A helical minibinder for the ferredoxin component of carbazole 1,9a-dioxygenase

The starting design is an 88-residue minibinder that lays its third and fourth helices against the loops and strands of a bacterial protein, the ferredoxin component of carbazole 1,9a-dioxygenase. All structures and binding effects described here come from prediction, not measurement.

Target sequence: MTVAEHTIHFLCRTSDVPHGCAKRVELAGRAPVAVFNLDGRFHVTDDTCTHGEASLCDGEIDGEVVECPFHQGAFDIRTGKAVGAPCIVDLKTYAVVVEDDAVGIRIAD

Starting design: SRREAVEELIRAFREAIEEYDEDAYERLERRARELLEKYGVRDEKAIERLIYALSASLEEVIEKGEEARVIELVREGLNRQLARILGQ

Structure prediction before any mutation:
């Protein structure tokens, strides 16, 4: 019996996202994702704020927290948990694969 | 102290929810500004951004409920923001 397959989607190179920065990556047929580099560890979430449809890549990053640029709501980048109102709905996060200098995510069909 | 500021701001936020009326936003905004200035926040832009976040959070409670969760998230945000602004 075949279980659900996962596809690894290439997003960017590690050098495309400096430490403490984020990069928006468009995915065909899907909402864009945000790739964060936190001191050499990469995390990926949806890029669209769950409150006001802002791009989180335009937000301020403070440690492991990104602030939505519209209303100062905030999310934990590592877990996607909302950690500052008015954001109350968690972000979706993605399983990250980093091999050599390529950053990708696993997406189940 | 920062802790006192957060708790007074939360009290103001809860009062705006409990006594919600056509003036609740203005009352919350005025009280929040008063408290922020009392506890030493001098940056006008920082004050305006914090007040805006409080008003947007009140709107979330009015539209979606989830009062307890929104209050907890307001507290977390205030703690983070005031630690940054007051250097504590």

On helix 3 of the binder, Arg49 rests against target Gln72, Tyr52 against target His71, and Ala56 against target His71 and Pro86. Binder Glu60 contacts target His51 and Pro86 and forms a hydrogen bond with the histidine.

On helix 4, binder Arg69 hydrogen-bonds to the backbone of target Ile88 and forms a salt bridge with target Asp90. Binder Leu73 nestles among target Ala82, Val83, Ala85 and Ile88, with a backbone-to-backbone hydrogen bond to Ala85, which binder Val74 also touches. Farther along, binder Arg80, Gln81 and Arg84 gather around target Glu67. Arg80 also reaches target Val65 and the backbone of target Val83, while Arg84 also pairs with target Asp62.

Each mutant is compared with its parent, the best design up to that point. All replacements are in the binder.

The first mutant carries Ser57→Asp, on helix 3, where the serine only grazes target Ala85 and Pro86. Relative to the parent, the replacement makes the predicted interaction much weaker. No reliable bound arrangement emerges. A likely reason is that a carboxylate beside these nonpolar residues would shed water without gaining a charged partner.

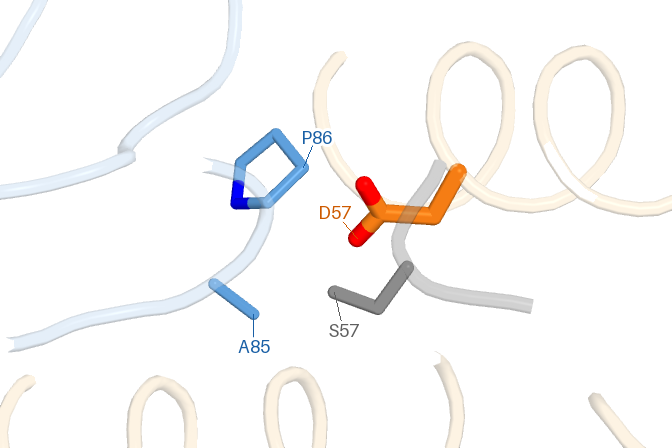
Ser57→Asp beside target Ala85 and Pro86, with the old side chain in gray, the new one in orange and target residues in blue. Each close-up shows one of several predicted models, with close polar atoms joined by dashes; the discussion ignores those that don't recur across predictions.

Glu76→Trp changes a helix 4 residue that lightly brushes target Ala82 and Val83. It makes the design a far poorer predicted binder than the parent. The mutant cannot be placed on the target with confidence, so there are no contacts to interpret, though the rigid indole may be too bulky for this spot.

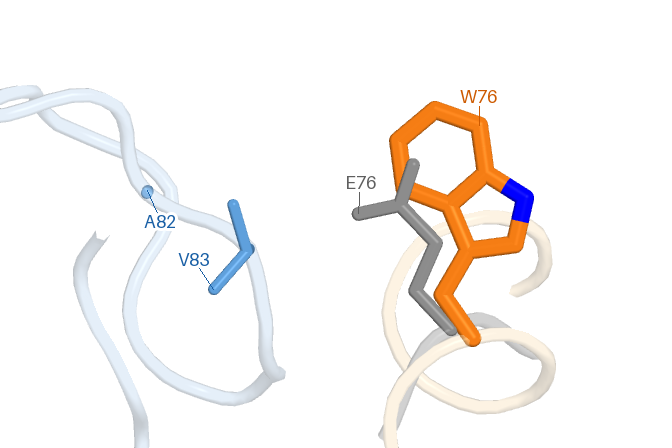
Glu76→Trp with target Ala82 and Val83.

Glu76→Met replaces the same glutamate at the fringe of target Ala82 and Val83. Once it is made, the modelled interaction is strengthened, and this mutant becomes the parent. Met76 settles against target Val83. A flexible, nonpolar chain can probably adapt to the valine in a way that neither charged glutamate nor broad tryptophan can.

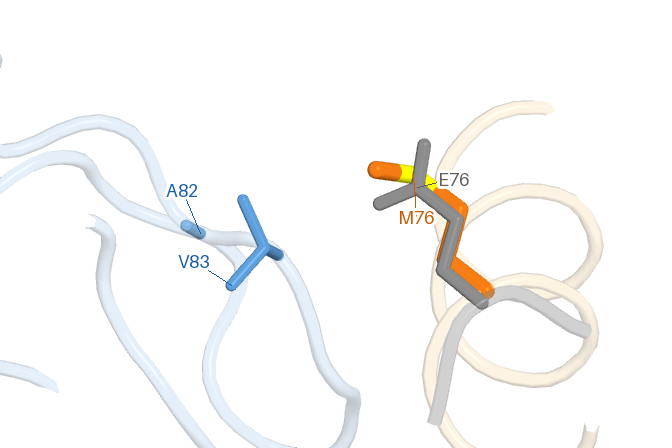
Glu76→Met with target Ala82 and Val83.

Val74→Trp enlarges a helix 4 residue that lies against target Ala85. One would expect this mutant to bind much more weakly than the parent. The tryptophan still contacts Ala85, but binder Glu60 loses both its hydrogen bond and its packing with target His51. The large ring may shift the binder enough to disturb the neighbouring helix.

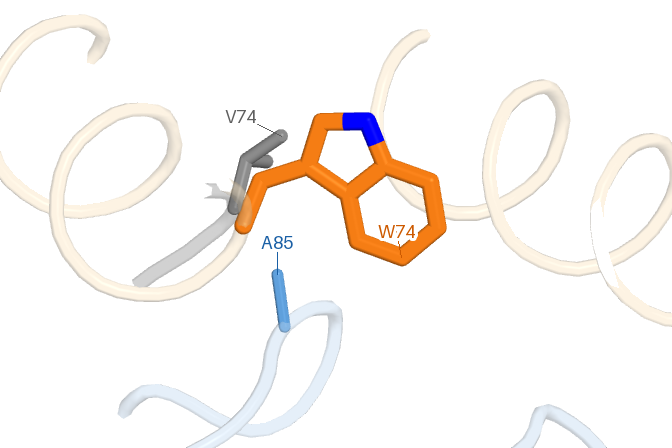
Val74→Trp with target Ala85.

Leu73→Tyr alters the helix 4 residue that, in this parent, sits among target Val83, Ala85 and Ile88 and shares a backbone hydrogen bond with Ala85. The replacement makes the computed interaction far weaker. The binder's position becomes uncertain, which suggests that a site fitted to leucine cannot take a longer, flat ring with a polar tip.

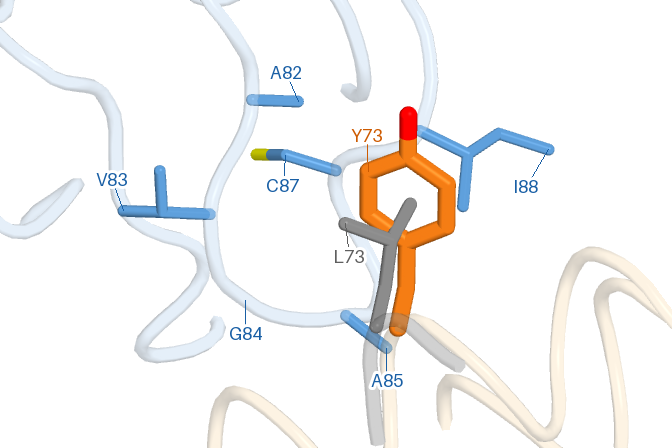
Leu73→Tyr with the target loop that includes Val83, Ala85 and Ile88.

The next mutant combines Ser57→Tyr, at the edge of target Ala85 and Pro86, with Leu73→Tyr, against target Val83, Ala85 and Ile88. The pair makes the design a much poorer predicted binder, with no dependable placement on the target. Leu73→Tyr alone is enough for a large loss, so the effect of Tyr57 cannot be read, beyond its failure to compensate.

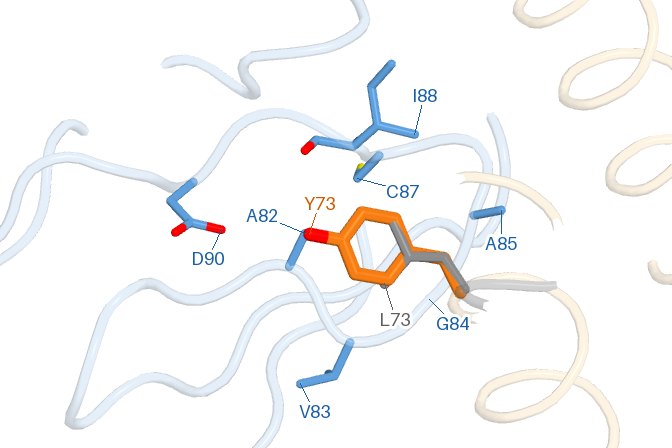
Leu73→Tyr in the double mutant, laid onto the parent's pose, with target residues including Val83, Ala85, Ile88 and Asp90.

Arg69→Val replaces the helix 4 arginine that bonds to the backbone of target Ile88 and pairs with target Asp90. With this change, the predicted interaction is undermined. Val69 keeps no lasting contact with the target, presumably because it lacks the reach, charge and hydrogen-bond donors of the arginine side chain.

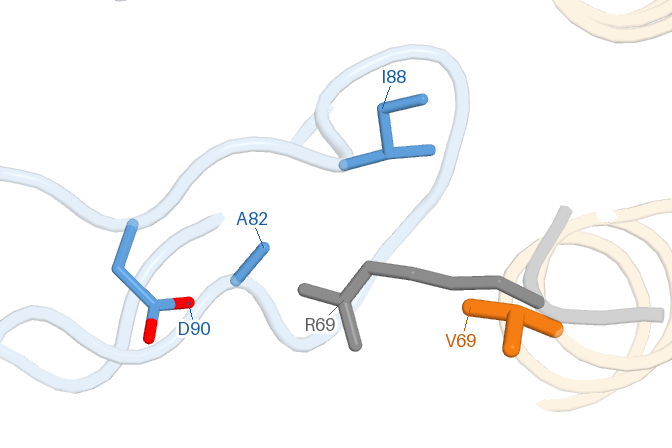
Arg69→Val with target Ala82, Ile88 and Asp90.

Arg69→Ser and Gly77→Asn come together on helix 4. The arginine engages target Ile88 and Asp90, while the glycine skims target Val83 and Gly84. One would expect this mutant to bind more weakly than the parent. Ser69 has no stable partner on the target. Asn77 hydrogen-bonds to target Gln72, which binder Ala53 now touches too, but binder Arg80 loses its contact with target Val65 and its salt bridge to target Glu67. The gains apparently do not repay the losses, although the share of each replacement is unknown.

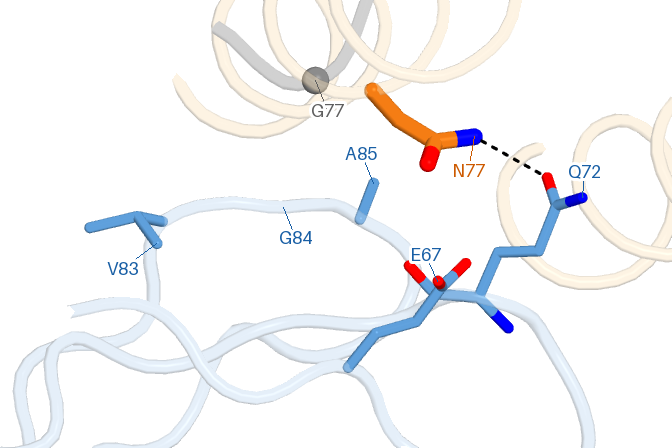
Gly77→Asn with target Glu67, Gln72, Val83, Gly84 and Ala85.

Another mutant joins Glu60→Gln, at the hydrogen bond to target His51, with Leu73→Lys, amid target Val83, Ala85 and Ile88. Together they make the predicted interaction much weaker than the parent's, and no well-defined complex results. Burying a lysine charge in that nonpolar patch is a plausible cause, but neither replacement is tested alone.

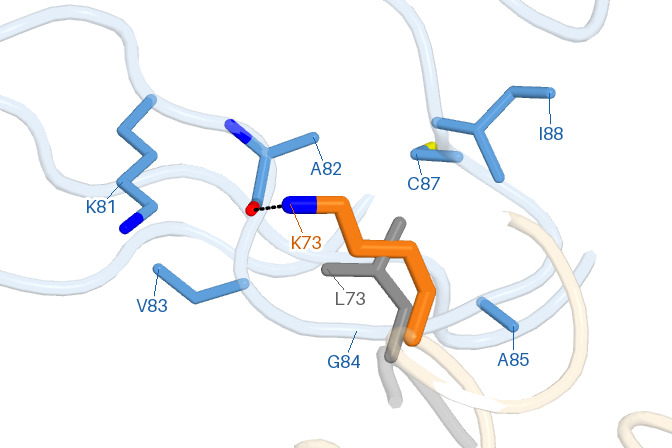
Leu73→Lys with target residues including Lys81, Val83, Ala85 and Ile88.

Ser57→Tyr and Glu60→His both lie on helix 3, where the serine just reaches target Ala85 and Pro86 and the glutamate bonds to target His51. They make the design a far poorer binder in the prediction. Its position on the target is unresolved. Two rings about a turn apart may crowd this face of the helix, though the loss cannot be assigned to either.

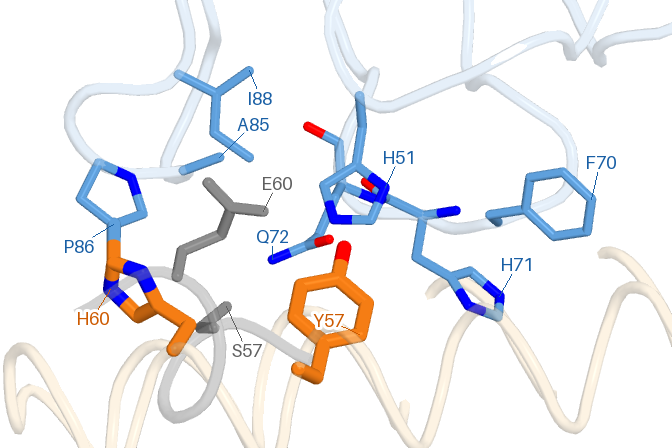
Ser57→Tyr and Glu60→His with target residues including His51, His71, Ala85 and Pro86.

Tyr52→Asp replaces the helix 3 ring that leans on target His71. Once it is made, the modelled interaction is greatly strengthened, and the mutant, which also carries Met76, becomes the parent. Asp52 forms a hydrogen bond with His71, and binder Ser57 now sits against target Pro86. A carboxylate is a good acceptor for a histidine NH, and the shorter side chain may also let the helix approach more closely.

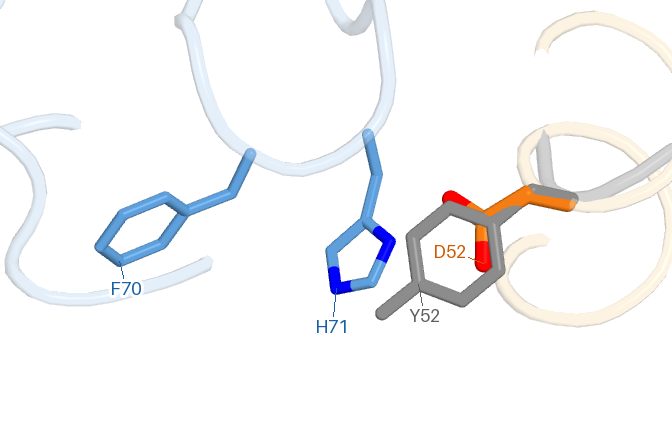
Tyr52→Asp with target Phe70 and His71.

Met76→Arg exchanges the methionine resting on target Val83 for a long, positively charged residue. One would expect the mutant to bind more weakly than the parent. Arg76 still lies against Val83, so the contacts alone do not explain the difference. The valine's nonpolar surface may simply be better matched by an uncharged chain.

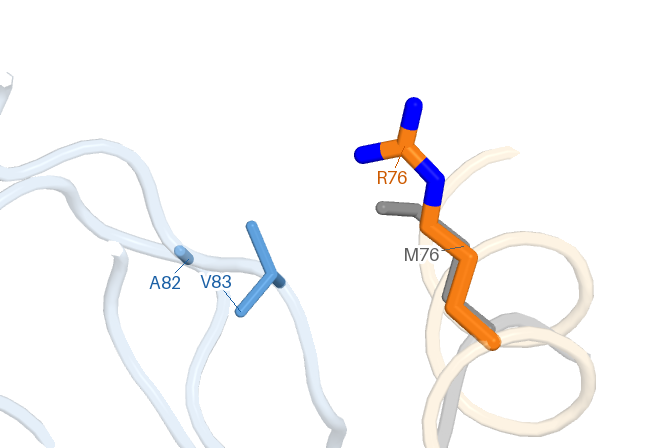
Met76→Arg with target Ala82 and Val83.

Ala53→Leu enlarges a helix 3 residue in glancing contact with target His71, Gln72 and Pro86. Relative to the parent, it makes the computed interaction weaker. The leucine only brushes those residues and target Ala85. Binder Arg49 gains a backbone hydrogen bond with target Gln72, and binder Asp52 adds packing against His71. These gains do not account for the outcome, but they show that added contacts need not improve predicted binding.

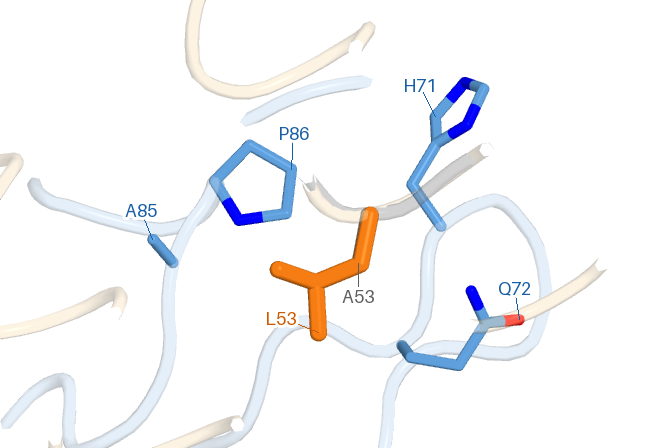
Ala53→Leu with target His71, Gln72, Ala85 and Pro86.

Glu60→Met replaces a glutamate that, in this parent, hydrogen-bonds to target His51 and touches target Ile88. The result is predicted to be a roughly equivalent binder, and the parent is retained. Met60 spreads across target His51, Pro86 and Ile88. Nonpolar contact seems to make up for the hydrogen bond, implying that the carboxylate is dispensable here.

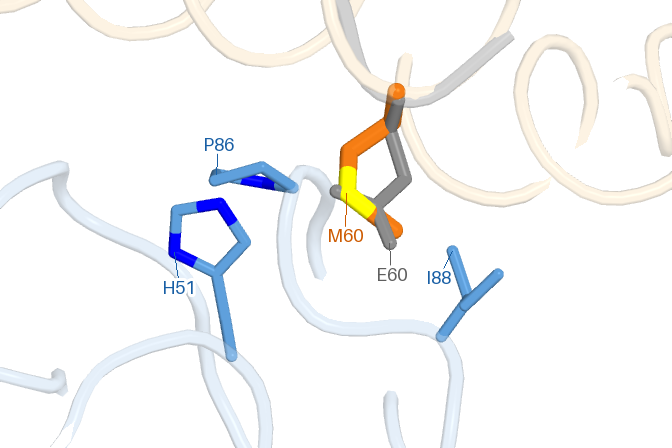
Glu60→Met with target His51, Pro86 and Ile88.

Arg69→Met puts a long, neutral chain in place of the arginine that holds target Asp90 and the backbone of target Ile88. With this replacement, the predicted interaction is undermined. Met69 scarcely reaches Ile88, and binder Leu73 loses a contact with target Gly84 that it has in the parent, although binder Arg80 gains packing against target Glu67. Length alone appears to be no substitute for the guanidinium group.

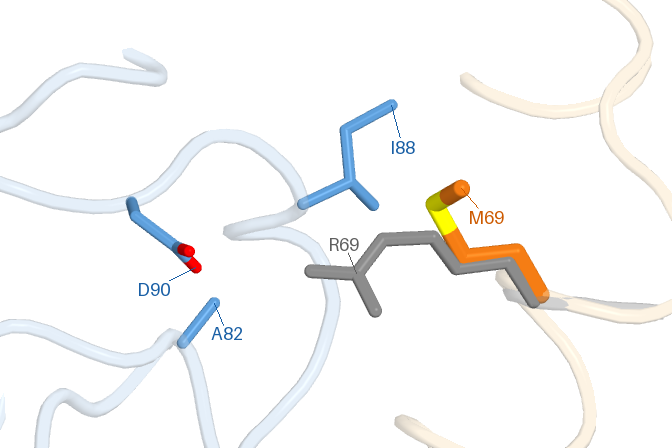
Arg69→Met with target Ala82, Ile88 and Asp90.

Ser57→Asp is now made in the parent bearing Asp52 and Met76, where the serine lies against target Pro86. One would expect this mutant to bind far more weakly. As in the starting design, it leaves no trustworthy bound structure. The same result in two backgrounds supports the idea that a negative charge is poorly accommodated beside the proline.

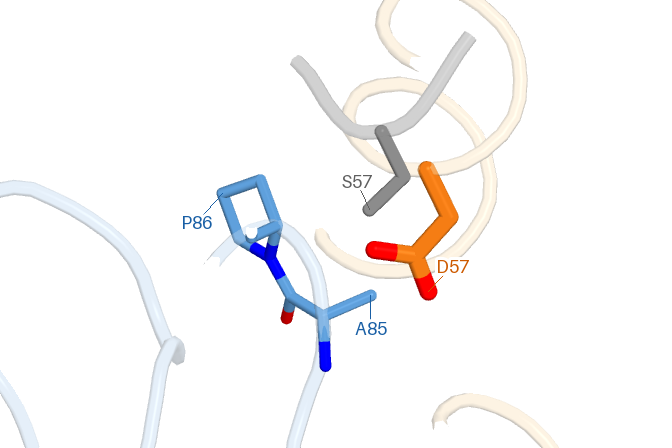
Ser57→Asp with target Ala85 and Pro86.

Ala53→Ile is paired with Arg69→Phe. The alanine borders target His71, Gln72 and Pro86, and the arginine bonds to target Ile88 and Asp90. The pair makes the modelled interaction much weaker than the parent's. Ile53 meets Gln72, Phe69 meets Ile88, and binder Arg80 gains packing against target Glu67. However, the polar bonds at position 69 are gone, binder Ser57 parts from target Pro86, and binder Leu73 parts from target Gly84. Both replacements may contribute, since other changes at each position are unfavorable on their own.

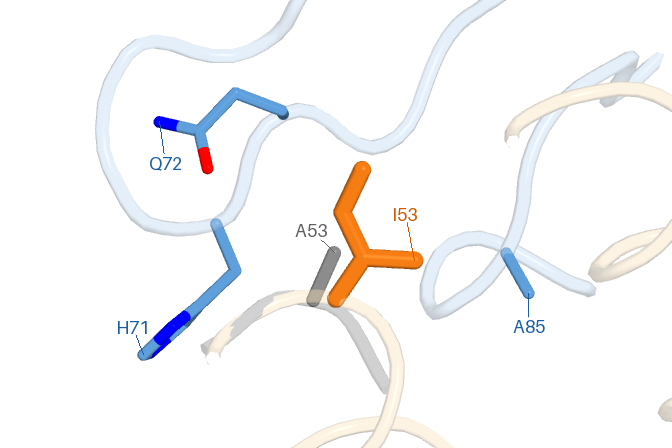
Ala53→Ile with target His71, Gln72 and Ala85.

Glu60→Val comes with Asn79→Asp. The glutamate bonds to target His51 and touches target Ile88, whereas the asparagine, on helix 4, has no persistent contact with the target. Together they make the design a better predicted binder, and both are carried forward. Val60 keeps the contact with Ile88 and gives up the hydrogen bond, while Asp79 stays out of steady contact. A compact nonpolar residue may suit Ile88, or the aspartate may act through charge or helix stability, but the contacts do not settle which matters.

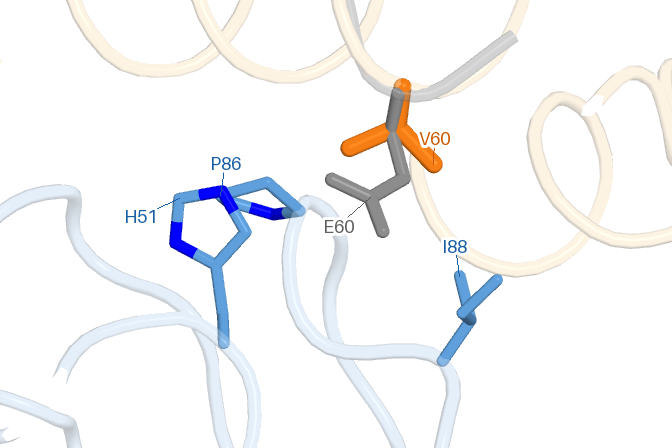
Glu60→Val with target His51, Pro86 and Ile88.

This mutant is the best design overall. It carries Tyr52→Asp, Glu60→Val, Glu76→Met and Asn79→Asp, has a confidently modelled interface, and is predicted to bind far better than the starting design.

Final design: SRREAVEELIRAFREAIEEYDEDAYERLERRARELLEKYGVRDEKAIERLIDALSASLEVVIEKGEEARVIELVRMGLDRQLARILGQ

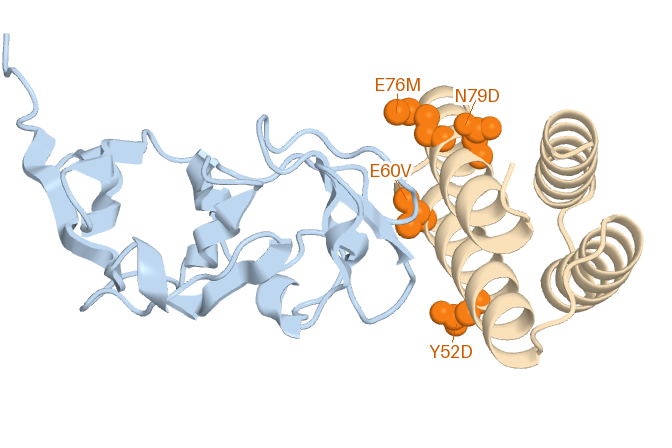
The whole final complex, with the target in pale blue, the binder in pale orange and the side chains that differ from the start as orange spheres.

The predictions favor a binder that fits closely around the target loop from Ala82 to Ile88 and has polar anchors on either side. On helix 4, this means leucine at 73, with its backbone bond to target Ala85, a modest side chain such as valine at 74, and a flexible nonpolar one such as methionine at 76, against target Val83. Arginine at 69 is preferred for target Asp90 and the Ile88 backbone. Binder Arg80, Gln81 and Arg84 engage target Glu67, with Arg84 also reaching the target's own Glu60 in the final design, although none of these is tested by replacement.

On helix 3, the predictions favor short side chains: aspartate at 52 to hydrogen-bond with target His71, alanine at 53, and serine at 57 beside target Pro86. Binder position 60 accepts nonpolar residues, with valine favored in the company of Asp79. The changes to avoid are large aromatic rings at binder positions 73, 74 and 76, a carboxylate at 57, added bulk at 53, and the loss of the arginine at 69.